User: What surface does this minibinder cover on its target, an FG-GAP repeat protein from Synergistales?

Target: MRRPRIWLQAARLSVLVGLFLNGLAYRVWAAPVSSLIERFQECVPDREILLTLAGDCNADGIEDLVVMYRENENENRMVAVYSSNGNFLVSEWTRAPLENYRMQWRDIDERPPVELLVSGQKGIHIGFAVFRFVEGKWISLFGEGMEDCC

Starting binder: SMKEKIEELLEVLLEADPEEALSLARALFREAIEINKKYGGVSAEDFNYLNKIFEVVEEFSEGKISEKTYQKALAGLKEKPGFDVEEFLKLQ

Backbone model:
Amino acid sequence: MRRPRIWLQAARLSVLVGLFLNGLAYRVWAAPVSSLIERFQECVPDREILLTLAGDCNADGIEDLVVMYRENENENRMVAVYSSNGNFLVSEWTRAPLENYRMQWRDIDERPPVELLVSGQKGIHIGFAVFRFVEGKWISLFGEGMEDCC
Amino acid sequence: SMKEKIEELLEVLLEADPEEALSLARALFREAIEINKKYGGVSAEDFNYLNKIFEVVEEFSEGKISEKTYQKALAGLKEKPGFDVEEFLKLQ
């Protein structure tokens, strides 16, 4: 929805035909969300998935998946299932808001990778954070209220 | 105050074209971050309000919503910071 569909449609026609003829090892343009969820579940089993957000978190042209999940009754976490060297990996986790949580891609400074905005709350304590994905980690560029919300 | 700056942005955005609107929204968002780092006084609520405005502007700049929809969404945000932009845009 937030990404133009033009590259996906063009990639779908050309790439699918070529990959079929040459014996594909990977779907270099996009993996189905269900297969990214399976990769998450292999690495982080038995957790309730709360929210997912598809996008190219490391700017390699391949669609990834951000997964927010419940670690326990008092803690939510988020990771990326991201492409690296032909494989999908699960990133280091960072703490996520407990309630009313949202994740959005937002290009604030026109520099890749696109920023991830995370907001939420714990009771009356509202938090807002801006992350950039760097080498398997969510780097906090900015945060307000995050000590109390999460 | 940041609330006053946001209200001024909304007035300017009502008359902005897509490229101008996106540039203005980015500039205020970056300014809000810098103001808060230097002086404090920009709440998470203020950032959420800016982010709602940014979402409307981004949809407009990408050609995903009409000028009418854009102006209706901005008018809703101007009337109340709690305007549900996401639900409004989904129904369009």

Expert: Mainly through helices 2 and 3, it covers hydrophobic strand residues, including Leu117, Ile126, Phe128 and Phe142. Alongside lie Arg102, Arg106 and an acidic loop carrying Ile108. Here, residues numbered above 100 are the target's, and the rest are the binder's. Every structure and outcome is computed, with no measurements involved.

User: Is predicted binding preserved, improved, or reduced following p.Ala44Asp?

Expert: Greatly reduced. Ala44 in helix 3 rests against the target's Ile126 and Gly127, and aspartate leaves no reliably placed complex. This spot probably accommodates a larger, charged group poorly.

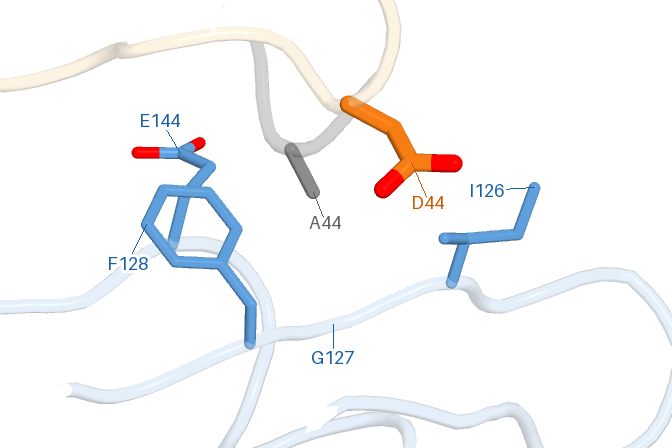
The p.Ala44Asp edit, old side chain gray and new orange, with target Ile126, Gly127, Phe128 and Glu144 in blue. Only one of the repeated predictions is pictured each time, with dashes for its possible hydrogen bonds; the text follows the consensus of the predictions, so the two can differ.

User: Tell me if p.Ile33Met compromises binding.

Expert: It doesn't; predicted binding strengthens. Ile33 in helix 2 touches the target's Phe142, while methionine also reaches Ile108, plausibly through its longer, flexible chain. Binder Lys37 gains contact with Phe142 too. This becomes the reference, the running best on which further edits are made.

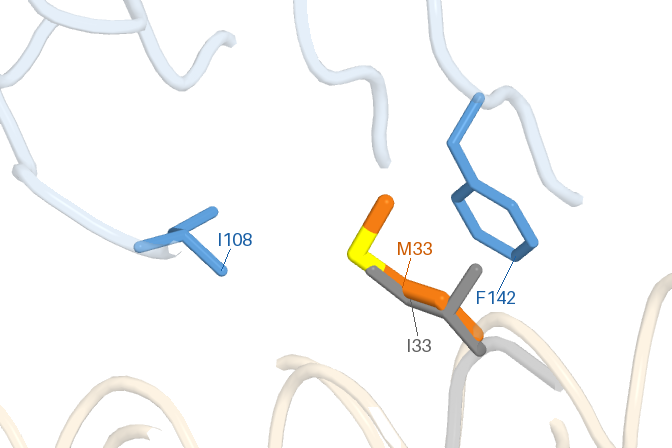
The p.Ile33Met edit with target Ile108 and Phe142.

User: True or false: p.Met33Phe strengthens binding.

Expert: False; predicted binding gets much weaker. The ring keeps target Phe142 but trades Ile108 for Leu141, and binder Arg30, Asn36 and Lys37 each lose a contact. Its rigid bulk may unsettle helix 2.

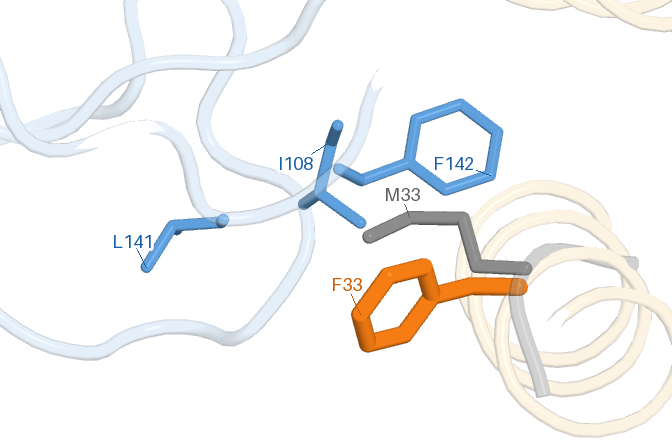
The p.Met33Phe edit with target Ile108, Leu141 and Phe142.

User: Rate p.Arg30Glu with p.Glu45Asp: helps, hurts, or neutral?

Expert: Hurts badly, by prediction. Arg30 in helix 2 hydrogen-bonds to the target's Ile108 backbone; glutamate loses that bond and brings negative charge near Asp109. In helix 3, the shorter Asp45 only grazes target Ile126. Repulsion is plausible, but this trial cannot separate the edits.

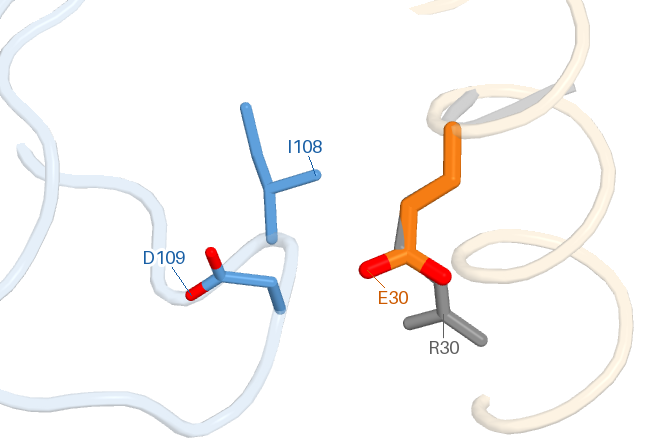
The p.Arg30Glu edit with target Ile108 and Asp109.

User: Does p.Phe47Asn preserve, improve, or reduce predicted binding?

Expert: It reduces it sharply. Phe47 in helix 3 lies against the target's Phe128 and Phe142. With small, polar asparagine, no dependable binding arrangement emerges, suggesting those rings need a hydrophobic partner.

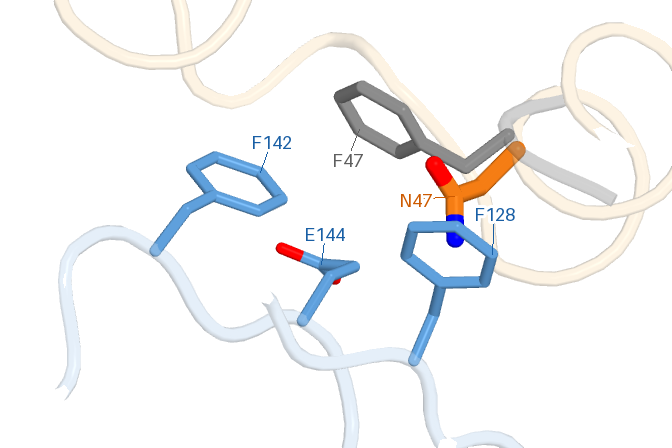
The p.Phe47Asn variant laid onto the earlier design's pose, with target Phe128, Phe142 and Glu144.

User: Tell me if p.Arg30Met compromises binding.

Expert: No, predicted binding is about the same, and the reference stays. Methionine still touches target Asp109 but loses Ile108, and binder Glu58 stops packing against Arg106. Those contacts seem dispensable, so the earlier paired loss more likely reflects Glu30's charge, Asp45, or both.

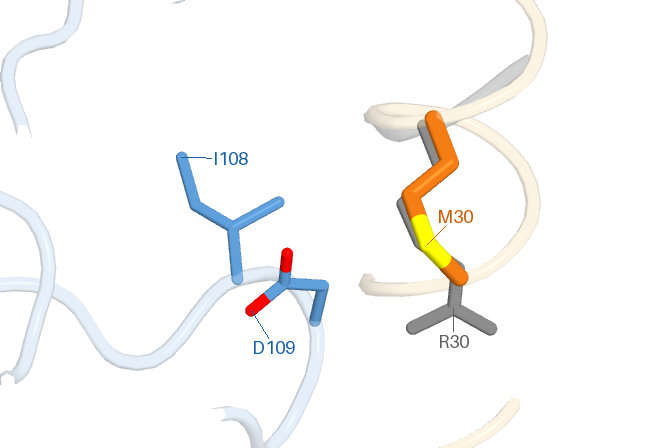
The p.Arg30Met edit with target Ile108 and Asp109.

User: True or false: p.Asn51Asp with p.Phe54Met strengthens binding.

Expert: True, predicted binding improves, and both helix 3 edits join the reference. Asn51 hydrogen-bonds to target Gln104 and Arg106; aspartate instead forms salt bridges with Arg102 and Arg106 and touches Leu117 as well as Phe128. Met54 keeps phenylalanine's contact with Arg106, while binder Glu55 loses its bridge to Arg102. Charge pairing may explain the gain, though neither edit is tested alone.

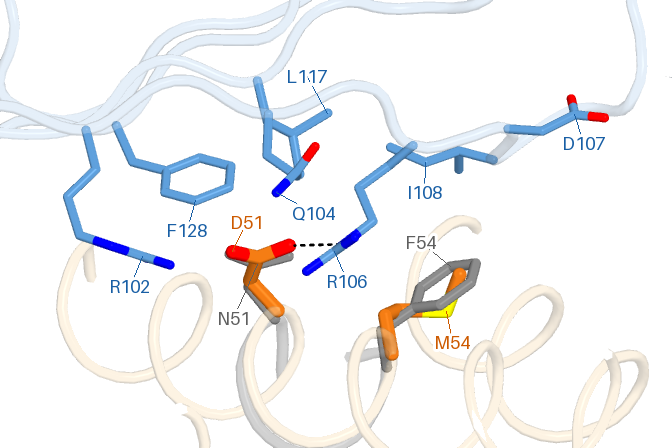
The p.Asn51Asp and p.Phe54Met edits with target Arg102, Gln104, Arg106, Leu117 and Phe128.

User: Rate p.Lys37Ile with p.Ala44Thr: helps, hurts, or neutral?

Expert: Hurts severely in the prediction. Lys37 in helix 2 touches target Phe142 and hydrogen-bonds to the Leu141 backbone, while Ala44 sits against Ile126 and Gly127. The variant cannot be placed with confidence. Threonine may crowd its site, but either edit could be responsible.

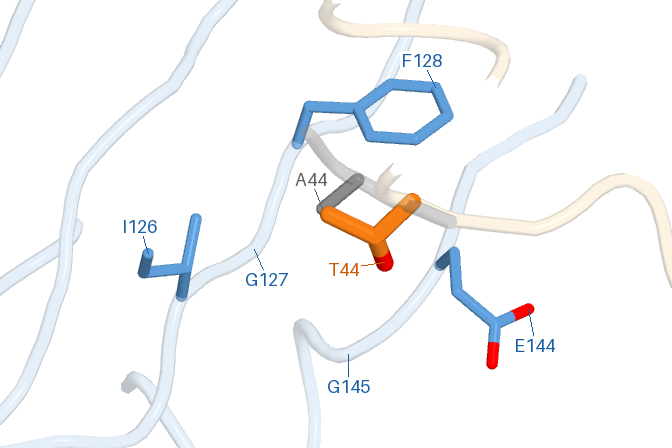
The p.Ala44Thr edit with target Ile126, Gly127, Phe128 and Glu144.

User: Is predicted binding preserved, improved, or reduced following p.Lys37Val alone?

Expert: Reduced. Valine still meets target Phe142, but its side chain cannot hydrogen-bond to the Leu141 backbone, which may account for the decline.

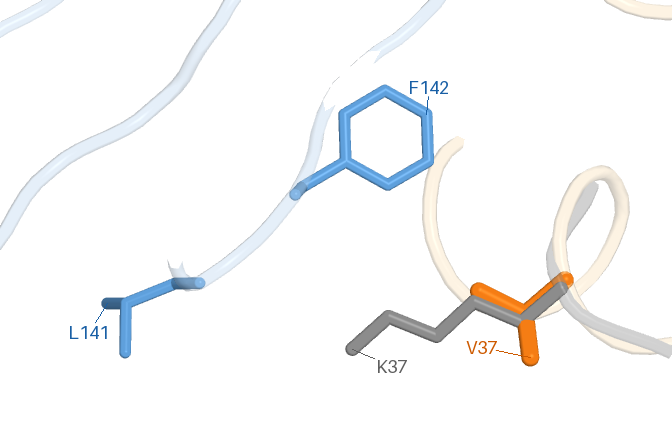
The p.Lys37Val edit with target Leu141 and Phe142.

User: Tell me if p.Phe29Trp compromises binding.

Expert: Yes, predicted binding is heavily compromised. Phe29 in helix 2 nestles among the target's Ile108, Leu117 and Phe128. Tryptophan yields no trustworthy complex, perhaps because its double ring is too large for that space.

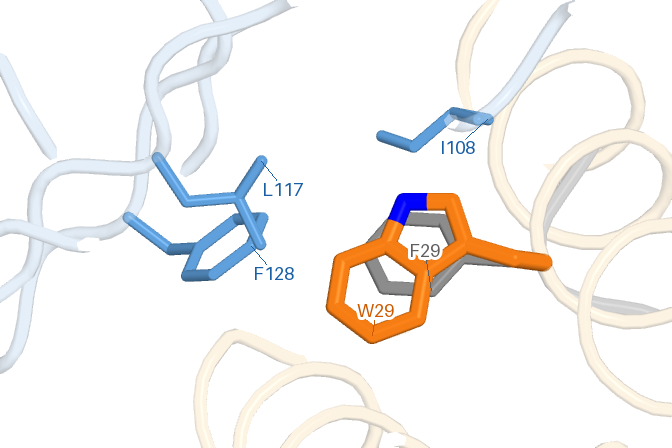
The p.Phe29Trp edit with target Ile108, Leu117 and Phe128.

User: True or false: p.Arg30Lys with p.Ala44Val strengthens binding.

Expert: False; predicted binding gets far weaker. Lys30 stays against target Ile108 and Asp109 without the backbone hydrogen bond. Val44 keeps Ile126 but exchanges Gly127 for Phe128 and Glu144, and binder Glu45 leaves Ile126. Since position 30 tolerates methionine, valine's bulk is the likelier cause, though unproven.

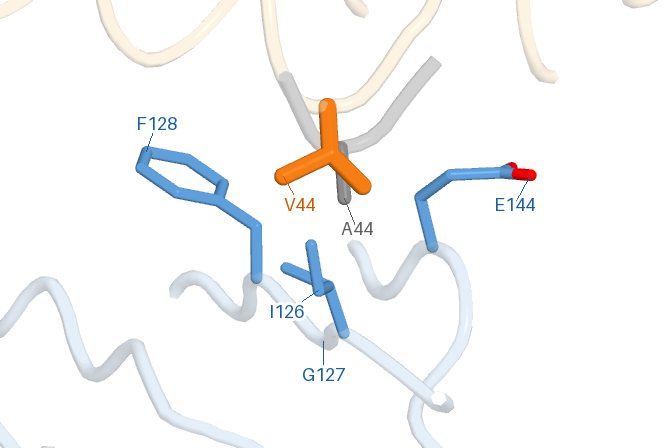
The p.Ala44Val edit with target Ile126, Gly127, Phe128 and Glu144.

User: Rate p.Asn48Ile: helps, hurts, or neutral?

Expert: Helps, by prediction, and it enters the reference. This helix 3 position shifts its contact from target Phe128 to Ser119, while binder Asp51 loses its bridge to Arg102. A nonpolar side chain may suit the strand surface, but the contacts don't clearly explain the gain.

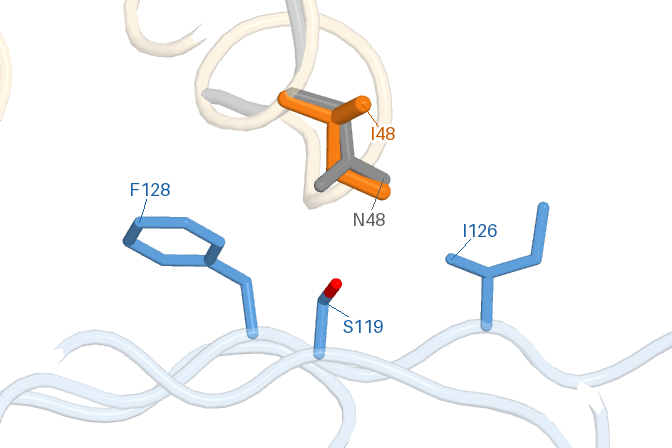
The p.Asn48Ile edit with target Ser119, Ile126 and Phe128.

User: Is predicted binding preserved, improved, or reduced following p.Asp51Phe?

Expert: Greatly reduced. Phenylalanine adds contacts with target Phe128 and Phe142 and a backbone hydrogen bond with Arg106, but gives up the Arg106 salt bridge. Despite gains elsewhere, binder Arg26 loses its bonds to Asp107, and Phe29 leaves Ile108. Extra packing apparently cannot replace the charge pairing and the hold on the loop.

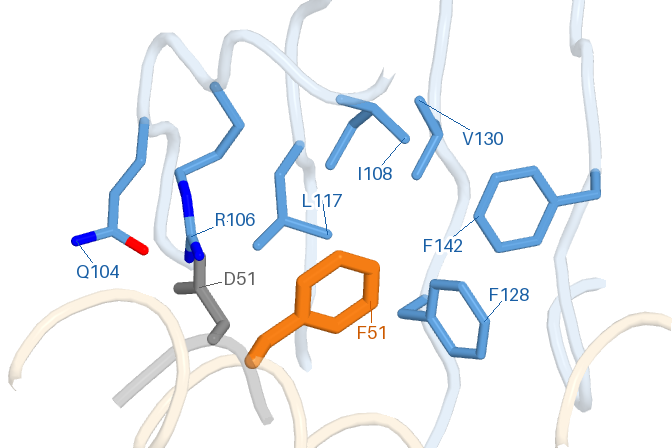
The p.Asp51Phe edit with target Arg106, Leu117, Phe128 and Phe142.

User: Tell me if p.Asp51Gln with p.Glu55Arg compromises binding.

Expert: Yes, predicted binding suffers greatly. In the reference, both helix 3 acids form salt bridges with target Arg106. Neutralizing one and reversing the other leaves no convincing complex. Lost attraction and added repulsion are plausible, with each edit's share unknown.

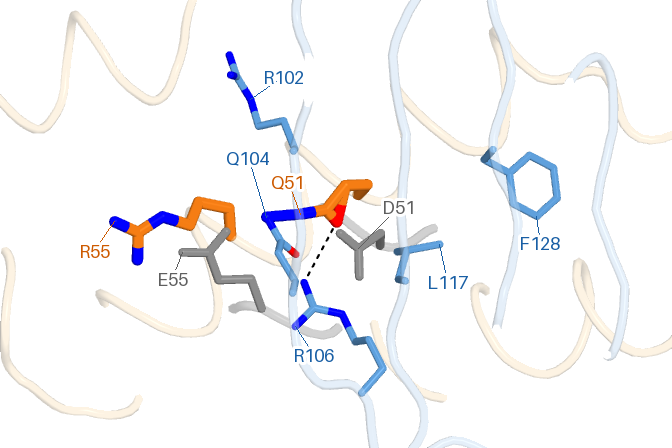
The p.Asp51Gln and p.Glu55Arg edits with target Arg102, Gln104, Arg106, Leu117 and Phe128.

User: True or false: p.Arg26His with p.Lys37Glu strengthens binding.

Expert: False; predicted binding falls steeply. Arg26 in helix 2 forms salt bridges with target Asp107 and Glu110 and hydrogen-bonds to the Asp107 backbone. Histidine, shorter and mostly uncharged, scarcely reaches Asp107, while Glu37 loses lysine's contact with Phe142. Both edits may contribute.

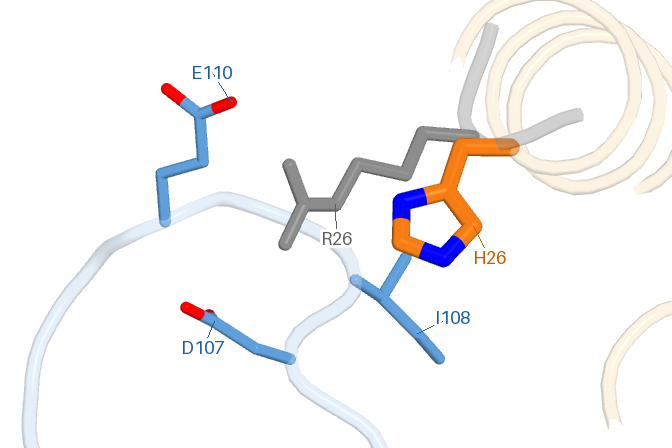
The p.Arg26His edit with target Asp107, Ile108 and Glu110.

User: Rate p.Lys64Glu: helps, hurts, or neutral?

Expert: Neutral in the prediction, so the reference keeps lysine. Neither side chain at this binder loop position makes lasting contact with the target, which probably explains why reversing the charge matters little.

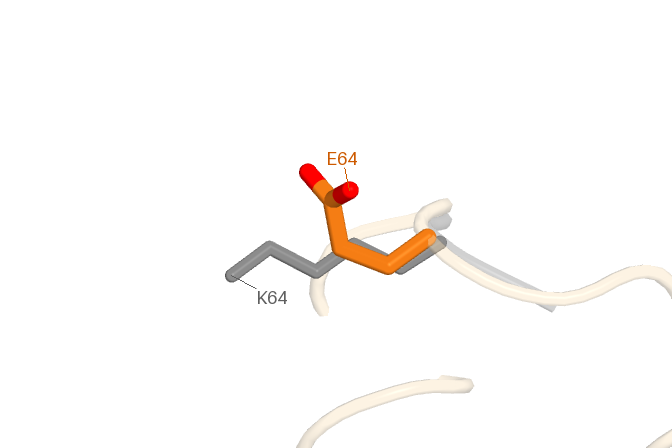
The p.Lys64Glu edit, with no target residue near enough to draw.

User: Is predicted binding preserved, improved, or reduced following p.Phe47Met?

Expert: Improved, and the edit joins the reference. Methionine keeps target Phe128 and Phe142 while releasing Glu144. Binder Phe29 and Met33 now reach Val130, and Met33 also meets Leu141. Unlike asparagine, methionine remains hydrophobic, and its flexibility may let its neighbors settle closer.

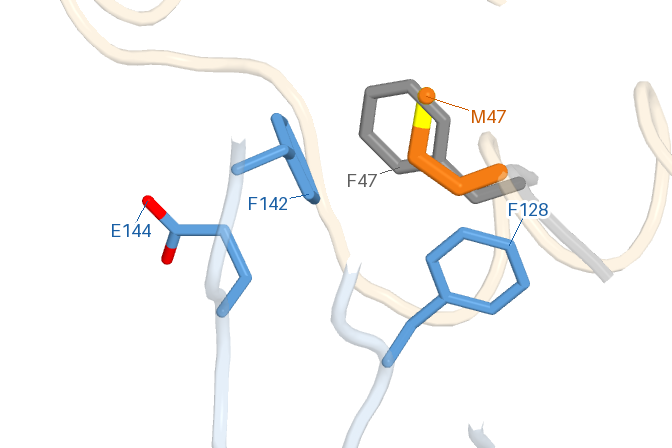
The p.Phe47Met edit with target Phe128, Phe142 and Glu144.

User: Tell me if p.Ala44Tyr with p.Glu55Asp compromises binding.

Expert: Yes, predicted binding is much weaker. Tyr44 keeps target Ile126 and Glu144 but loses alanine's contacts with Gly127 and Phe128. Binder Phe29 also loses Val130, and Met33 loses Leu141. Asp55 retains the Arg106 salt bridge, so tyrosine's bulk is the stronger suspect, although this trial doesn't isolate it.

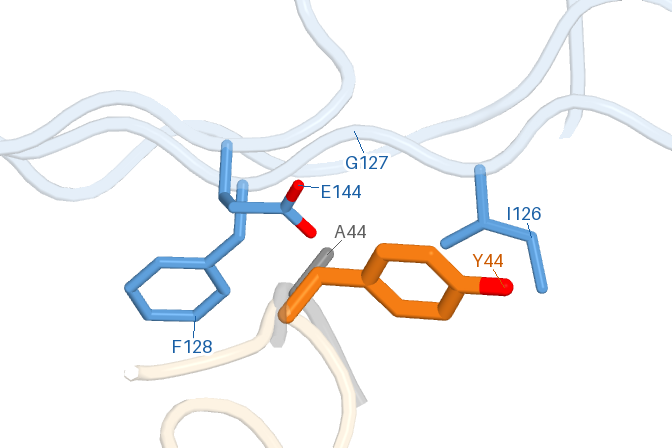
The p.Ala44Tyr edit with target Ile126, Gly127, Phe128 and Glu144.

User: Which design comes out best overall?

Expert: The one carrying p.Ile33Met, p.Phe47Met, p.Asn48Ile, p.Asn51Asp and p.Phe54Met. It is predicted to bind far better than the start, with a confidently modelled interface.

Final binder: SMKEKIEELLEVLLEADPEEALSLARALFREAMEINKKYGGVSAEDMIYLDKIMEVVEEFSEGKISEKTYQKALAGLKEKPGFDVEEFLKLQ

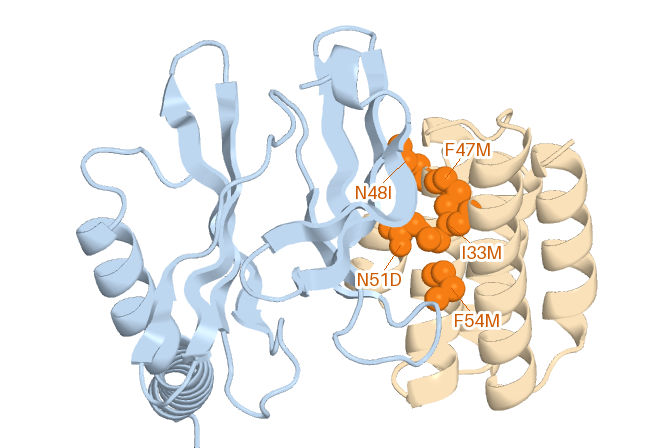
The whole final complex, target pale blue and binder pale orange, with side chains that differ from the start as orange spheres.

User: What does this target want from a binder?

Expert: The predictions favor a closely fitted hydrophobic center. Binder Phe29, Met33 and Met47 together cover the target's Ile108, Leu117, Phe128, Val130, Leu141 and Phe142, with Ile48 beside Ser119 and small Ala44 against Ile126 and Gly127. Around that center they favor complementary charges: Arg26 for the target's Asp107 and Glu110, acids at 51, 55 and 58 for Arg106, which Met54 also touches, and Glu86 for Arg102. Some of these roles rest on modelled contacts or paired edits alone.

They disfavor tryptophan at 29, phenylalanine at 33 or 51, asparagine at 47 and valine at 37. Every variant that enlarges Ala44 fares far worse, though only aspartate is tested alone. Paired edits also caution against replacing Arg26, placing an acid at 30 beside the acidic loop, or pointing a positive charge at Arg106.